The target is small ribosomal subunit protein uS10 from Cenarchaeum symbiosum.

Target sequence: MTQSARVKLTSINLLKLDGVCGIIMDIGKRTGVRIKGPTPLPVKKLHIATRKSPCGSGTETYEKWEMRMHRRIIDISADDKTIRRLIDLKIPDDVHLELFLT

Starting minibinder sequence: GKKIVIYHNESEAARRAVKRELRKLIRFMKRNGFPKEEIREVEELLKKVDKLSWSDTMIELVKIFQKYVEKYGIKNLKKIIRFLDRIVEIYSQ

Modelled complex:
């Protein structure tokens, strides 16, 4: 039985994200399923911003904090074997994987 | 279509470490006179950590601090940044 599956991956670590994408692509090659991707999605940025106020003669520098979340999508025409492997997949803690079945 | 969210094996050790840091943060906020509203929001986040992904946890935490910074400017900003960096480090283990 074959299902259309979409894997959404999110991470702050680009190297680990691409590594997990490679693992998923390898799973598809071994099971002989069709795979599309990995497709990059727009980077989601989280930030703390202060209102810059240049009033007065101060030389204060306001610190800004930013975190970038990189996202990828992989579409798979998966059979039950492939879906089970995706569910059982061991991945780094800083990579978030969501599986959508259609 | 069905959505199945696969829990991506975030370690229980990482969740425990994040909860510990959130408790430290709450003590810091109380000691430094943060408004009770912001403290309550962090306390509620602490209760939800086991149910959230690391990305959802960071999103909620940044929302809390952005509201604080909008109201109070750079007060405590360096401490907030250091705390956020520690949480990111825990999730990057």
């Amino acid at each position: 039985m074959t299902q259309s599956a979409r894997v959404k991956l999110t991470s702050i670590n680009l190297l680990k994200l691409d590594g997990v994408c490679g693992i998923i692509m390898d799973i598809g090659k071994r099971t002989g399923v069709r795979i599309k991707g990995p497709t990059p999605l727009p980077v989601k940025k989280l930030h703390i911003a202060t209102r810059k106020s240049p009033c007065g003669s101060g030389t204060e520098t306001y610190e800004k904090w930013e975190m970038r979340m990189h996202r990828r999508i992989i579409d798979i025409s998966a059979d039950d074997k492939t879906i089970r492997r995706l569910i059982d997949l061991k991945i780094p803690d800083d990579v978030h994987l969501e599986l959508f079945l259609t | 279509g069905k959505k199945i969210v696969i829990y991506h094996n975030e370690s229980e050790a990482a969740r425990r470490a994040v909860k510990r840091e959130l408790r430290k943060l709450i003590r810091f906020m109380k000691r430094n006179g943060f408004p009770k509203e912001e403290i309550r929001e962090v306390e509620e986040l602490l209760k939800k950590v086991d149910k959230l992904s690391w990305s959802d946890t960071m999103i909620e935490l940044v929302k809390i601090f952005q509201k604080y910074v909008e109201k109070y400017g750079i007060k405590n900003l360096k401490k907030i940044i250091r705390f956020l960096d520690r949480i990111v480090e825990i999730y990057s283990q």

All structures and shifts in binding described here are computational predictions, not measurements.

## Mutant 1

Problem: The starting design is the first reference. What does V62I, in the binder's helix 3, do to binding?

Solution: The mutant is predicted to bind much more weakly. V62 rests against target L46 and W65, whereas the isoleucine version cannot be placed reliably on the target. Only one methylene group is added, which suggests a snug site with little spare room.

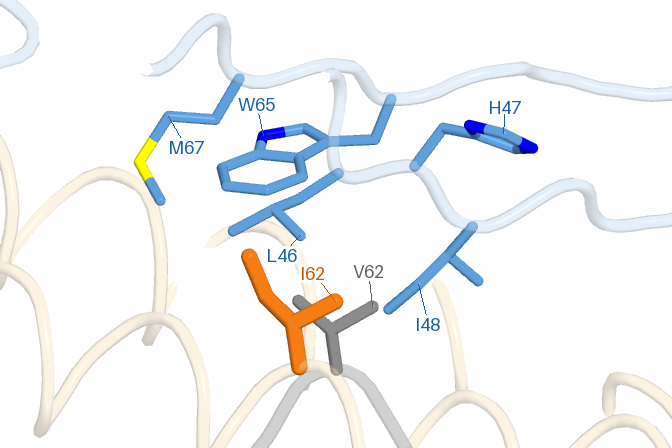
V62I is shown with the old side chain in gray, the new one in orange, and target L46, H47, I48, W65 and M67 in blue. In every panel, a dashed line is a polar contact in that particular model; only those that persist from model to model count as bonds in the text.

## Mutant 2

Problem: How does the binder respond to I4W in strand 1?

Solution: It is predicted to bind far more weakly. I4 makes a hydrophobic contact with target L101, and no dependable complex emerges with tryptophan. The indole ring may be too bulky for this position.

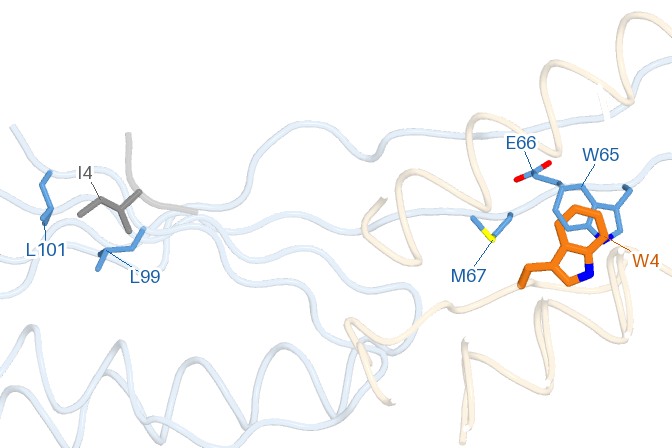
I4W, laid onto the reference's pose, appears with target W65, E66, M67, L99 and L101.

## Mutant 3

Problem: What follows from V5H/S11R, which alters strand 1 and a binder loop?

Solution: Weaker binding is predicted. Binder V5 only grazes target E98 and L99, and binder S11 has no consistent partner. The mutant's placement is uncertain, so the contacts do not explain the loss or assign it to either change.

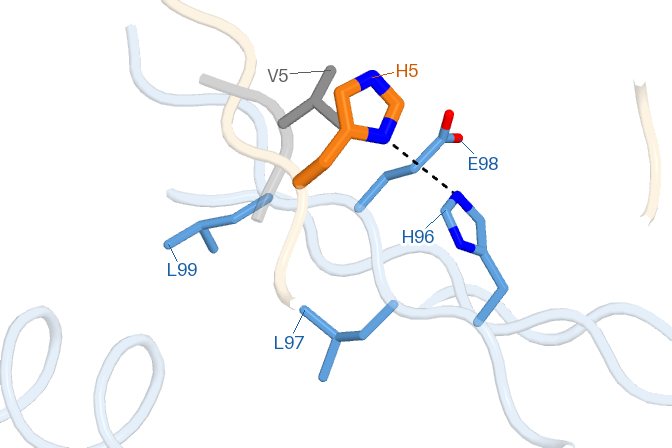
V5H is shown with target H96, L97, E98 and L99.

## Mutant 4

Problem: K3Y/Y91R changes strand 1 and helix 4 together. How does it compare with the reference?

Solution: It is predicted to bind much more weakly. In the reference, binder K3 lies against target F100, and binder Y91 brushes target D93 and D94. Arginine might seem suited to those acidic residues, but the mutant has no trustworthy bound structure, and either change could be responsible.

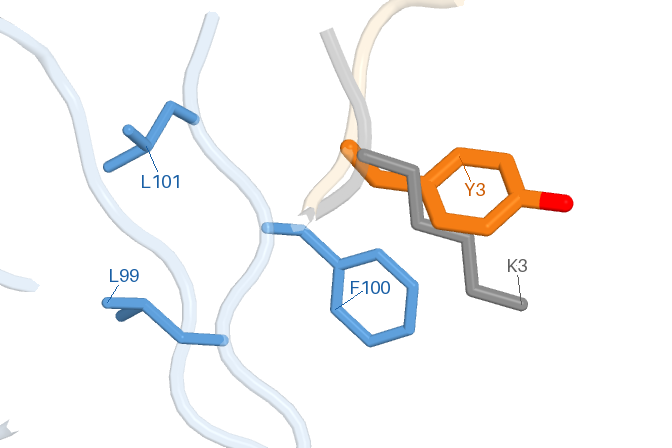
K3Y is shown with target L99, F100 and L101.

## Mutant 5

Problem: Does Q93L, at the binder's last residue, make a difference?

Solution: Yes, the mutant is predicted to bind more weakly. Binder Q93 makes only glancing contact with target D93, and the leucine version has no well-defined position on the target. So marginal a contact offers little explanation for the loss.

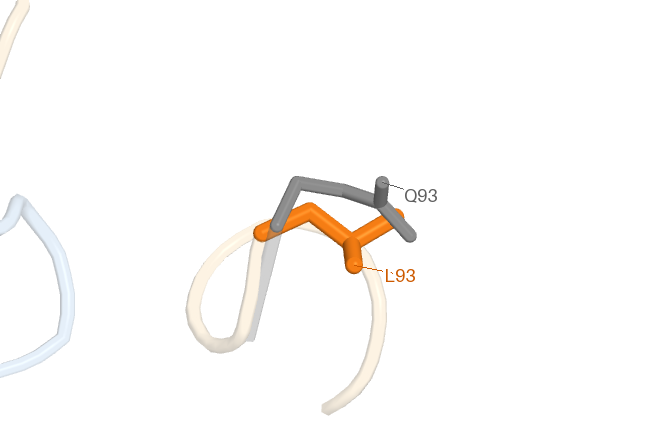
Q93L is shown with no target residue close enough to be drawn.

## Mutant 6

Problem: What is the effect of E10L, which makes an acidic loop residue hydrophobic?

Solution: Predicted binding is about the same, and the change is not kept. Binder E10 has no lasting contact, while leucine reaches target D93. A nonpolar side chain probably gains little from touching a charged one.

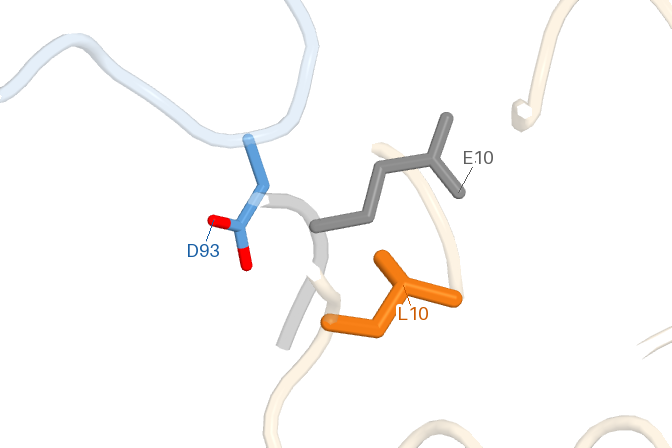
E10L is shown with target D93.

## Mutant 7

Problem: How does L84F, which puts an aromatic ring into helix 4, fare?

Solution: This mutant is predicted to bind more weakly. Binder L84 sits against target W65, but with phenylalanine the arrangement of the complex is uncertain. Although aromatic rings often pair well, leucine's smaller, branched shape may fit this space better.

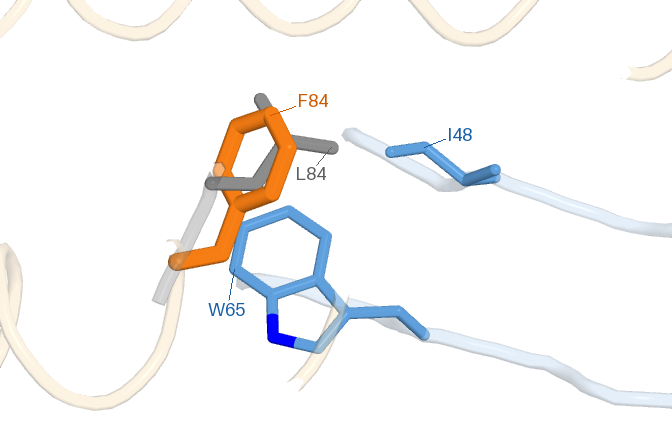
L84F is shown with target I48 and W65.

## Mutant 8

Problem: What happens with H8I/V62N, in the loop after strand 1 and in helix 3?

Solution: The binder is predicted to bind far more weakly, with no reliable placement. In the reference, H8 touches target I91, H96 and L97, and V62 touches target L46 and W65. A polar amide plausibly suits the latter pair poorly, though its effect cannot be separated from that of H8I.

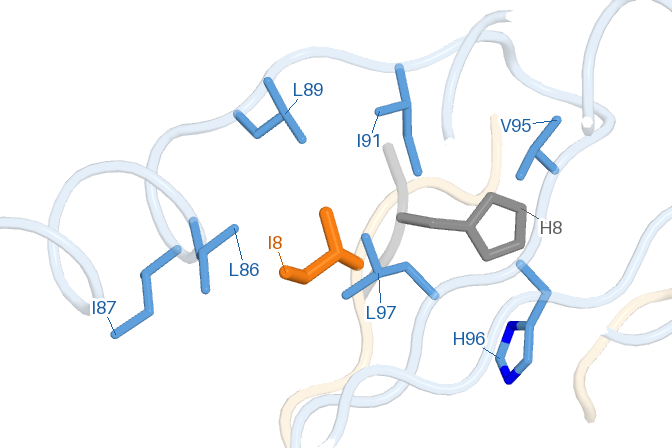
H8I is shown with target residues including I87, I91, H96 and L97.

## Mutant 9

Problem: How does Q66W in helix 3 affect binding?

Solution: Much weaker binding is predicted. Binder Q66 leans on target I48 and hydrogen-bonds to the backbone of target A49. Tryptophan yields no convincing complex, perhaps because its rigid ring cannot reproduce both interactions of the slender glutamine.

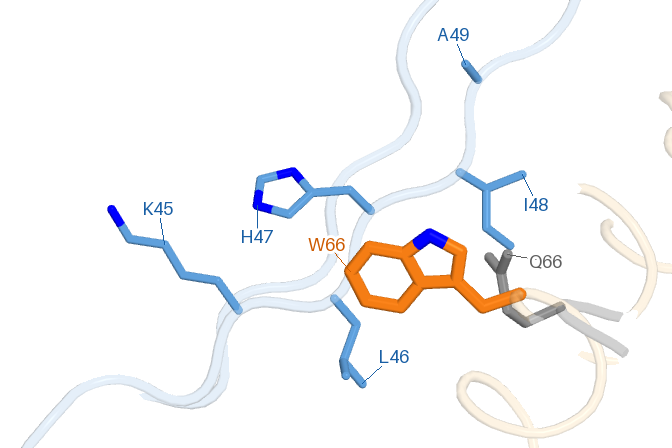
Q66W is shown with target K45, L46, H47, I48 and A49.

## Mutant 10

Problem: K3R exchanges one positive side chain for another in strand 1. What is the result?

Solution: The mutant is predicted to bind much more weakly. K3 contacts target F100, while the arginine version cannot be positioned with confidence. Since charge is preserved, shape may be what matters, but the contacts do not explain so large a loss.

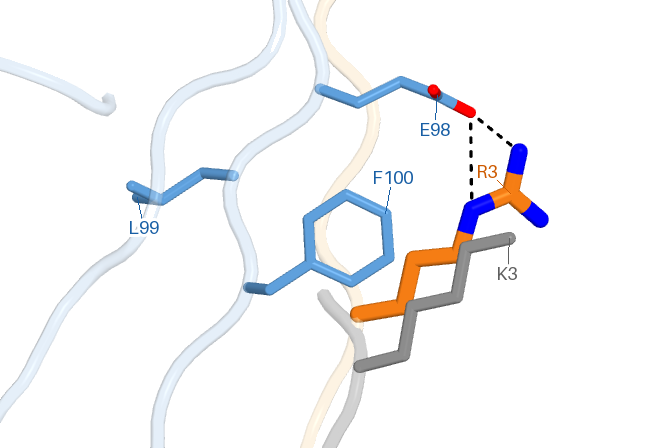
K3R is shown with target E98, L99 and F100.

## Mutant 11

Problem: What does S55V in helix 3 do?

Solution: The mutant is predicted to bind more tightly and becomes the reference. Binder S55 only skims target M69, whereas valine fits against target T10, M69 and H96. Its branched, nonpolar side chain appears to fill space that serine leaves open, outweighing a lost contact between binder I59 and target M69.

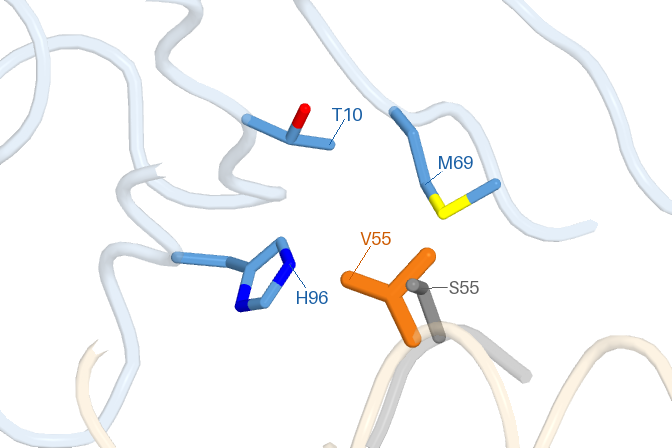
S55V is shown with target T10, M69 and H96.

## Mutant 12

Problem: With S55V in place, how does I81K in helix 4 fare?

Solution: It is predicted to bind about as tightly as the reference, which stays. I81 contacts target W65. Lysine keeps that contact, adds target K64 and forms a salt bridge with target E63, which binder I74 now touches too. The cost of drawing charged groups out of water may cancel these gains.

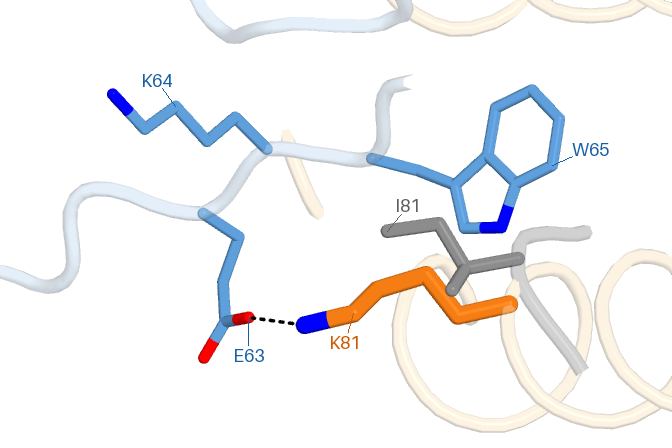
I81K is shown with target E63, K64 and W65.

## Mutant 13

Problem: What comes of V5R/I59N, in strand 1 and helix 3?

Solution: This pair is predicted to bind far more weakly. In the current reference, binder V5 lies against target E98 and F100, and binder I59 against target L46. The mutant has no dependable bound arrangement. Lost nonpolar packing is a likely cause, but it could arise at either position or both.

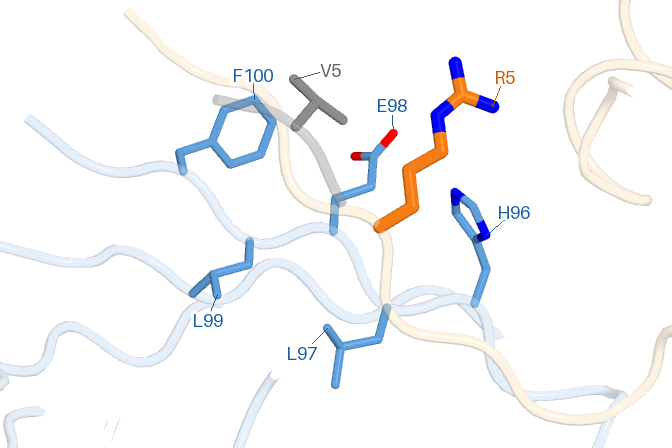
V5R, laid onto the reference's pose, appears with target H96, L97, E98, L99 and F100.

## Mutant 14

Problem: A14K adds a positive charge to helix 1. How does binding respond?

Solution: Tighter binding is predicted, and A14K joins S55V in the reference. Alanine has no stable contact, while lysine reaches target D93 and forms a salt bridge with it. Length and complementary charge probably account for the gain, even though binder Y7 loses contact with target H96.

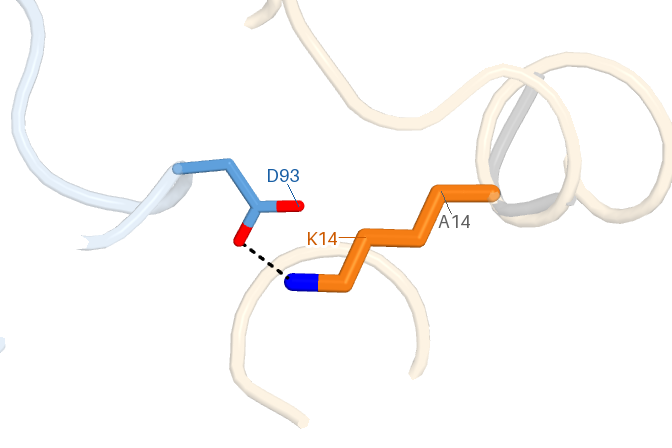
A14K is shown with target D93.

## Mutant 15

Problem: I4E/V55S puts an acid in strand 1 and returns serine to helix 3. What is the outcome?

Solution: The mutant is predicted to bind more weakly. Binder position 4 trades packing against target L101 for faint contact with target L99 and F100. Position 55 keeps target M69 but loses T10 and H96, and binder W54 loses target S11, M69 and D94.

Binder I6 and Y7 gain backbone hydrogen bonds to target L99, and I6 picks up target L101, but this does not compensate. Mutant 11 suggests that removing valine contributes to the loss, while the share due to I4E is unknown.

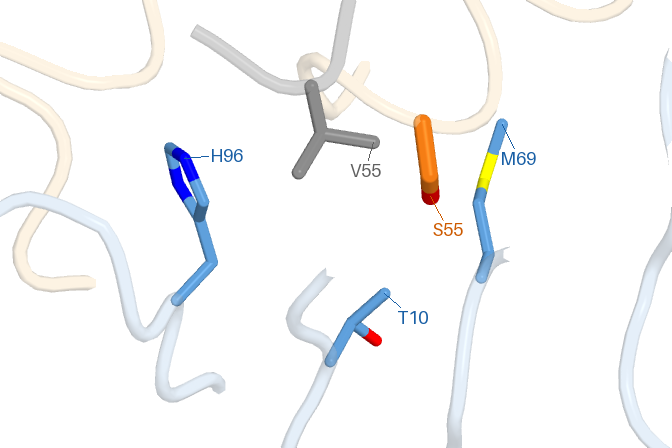
V55S is shown with target T10, M69 and H96.

## Mutant 16

Problem: Does I74R, in the loop between helices 3 and 4, alter binding?

Solution: Predicted binding is essentially unchanged, so the reference stands. Both side chains touch target T50, suggesting that arginine's aliphatic stem can stand in for isoleucine. Binder I6 gains packing and a backbone hydrogen bond with target L97, without a net benefit.

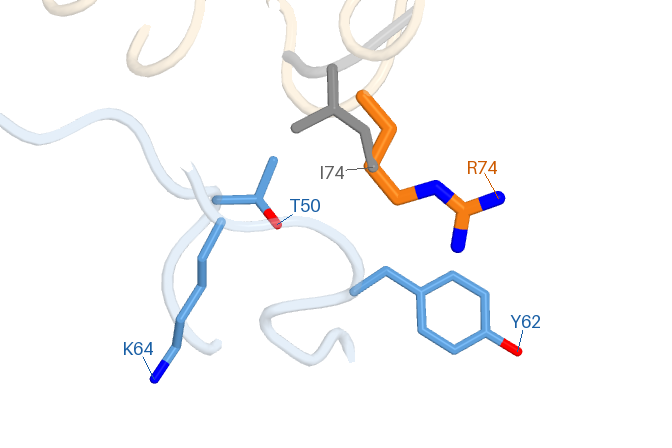
I74R is shown with target T50, Y62 and K64.

## Mutant 17

Problem: What does I81K do now that the reference also carries A14K?

Solution: Again the mutant is predicted to bind about equally well, and it is not adopted. Lysine retains isoleucine's contact with target W65, forms the salt bridge with target E63, and both touches target K64 and hydrogen-bonds to its backbone. Elsewhere, binder K3 gains contact with target E98, and binder I6 with target L97. Additional contacts need not mean tighter predicted binding.

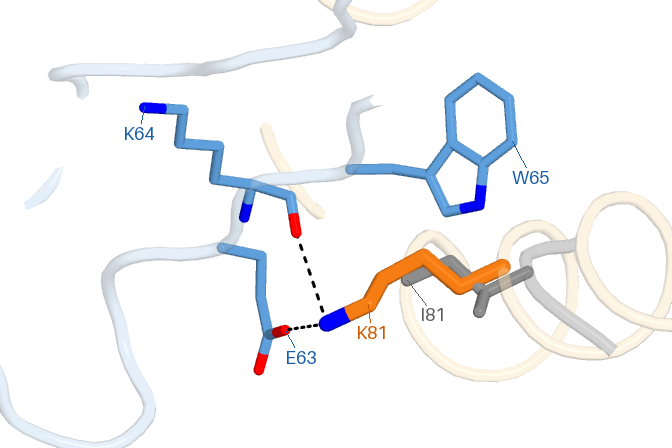
I81K is shown with target E63, K64 and W65.

## Mutant 18

Problem: How does S11N/V88R, in a binder loop and helix 4, compare with the reference?

Solution: It is predicted to bind more tightly, and both changes are kept. Binder position 11 only brushes target D93 before and after. V88 contacts target W65, and arginine keeps this while adding target M67 and a hydrogen bond to the backbone of target E66. Binder Q66 also regains contact with target I48. The contacts point toward arginine, whose long stem can pack while its tip donates hydrogen bonds, but neither change is tested alone.

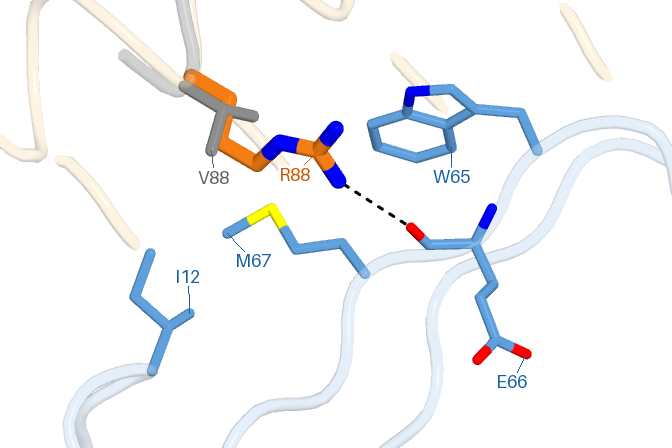
V88R is shown with target I12, W65, E66 and M67.

## The resulting design

The best design carries S11N/A14K/S55V/V88R and is predicted to bind much more tightly than the starting binder, with a confidently modelled interface.

Final sequence: GKKIVIYHNENEAKRRAVKRELRKLIRFMKRNGFPKEEIREVEELLKKVDKLSWVDTMIELVKIFQKYVEKYGIKNLKKIIRFLDRIREIYSQ

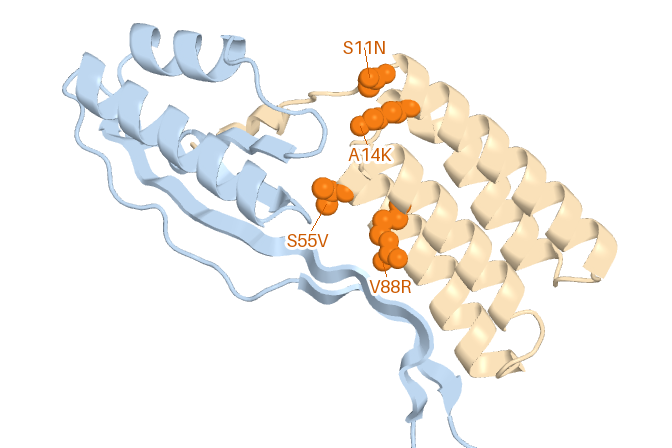
The whole final complex is shown with the target in pale blue, the binder in pale orange, and the side chains that differ from the start as orange spheres.

## What the predictions favor

The predictions favor closely fitted nonpolar side chains along binder helix 3. There W54, V55, M58, I59 and V62 cover a target surface that includes L46, W65, M67 and M69. Valine is preferred to serine at 55 and to isoleucine at 62. Glutamine at 66, which bonds to the backbone of target A49, is strongly preferred to tryptophan.

In helix 4, binder I81, L84, D85 and R88 gather around target W65. Leucine is favored over phenylalanine at 84, and arginine at 88 is favored at least in combination with S11N. In helix 1, lysine at 14 supplies a partner for target D93. Positive side chains at binder positions 74 and 81 are tolerated but bring no predicted gain.

Binder strand 1 pairs with a target strand through backbone hydrogen bonds from K3 to target L101 and from V5 to target L99. The predictions favor retaining binder K3, I4 and V5, although position 5 is only changed alongside other residues. They argue against extra bulk at binder positions 3, 4, 62, 66 and 84 and, more tentatively because the evidence comes from paired changes, against polar replacements at 4, 5, 59 and 62.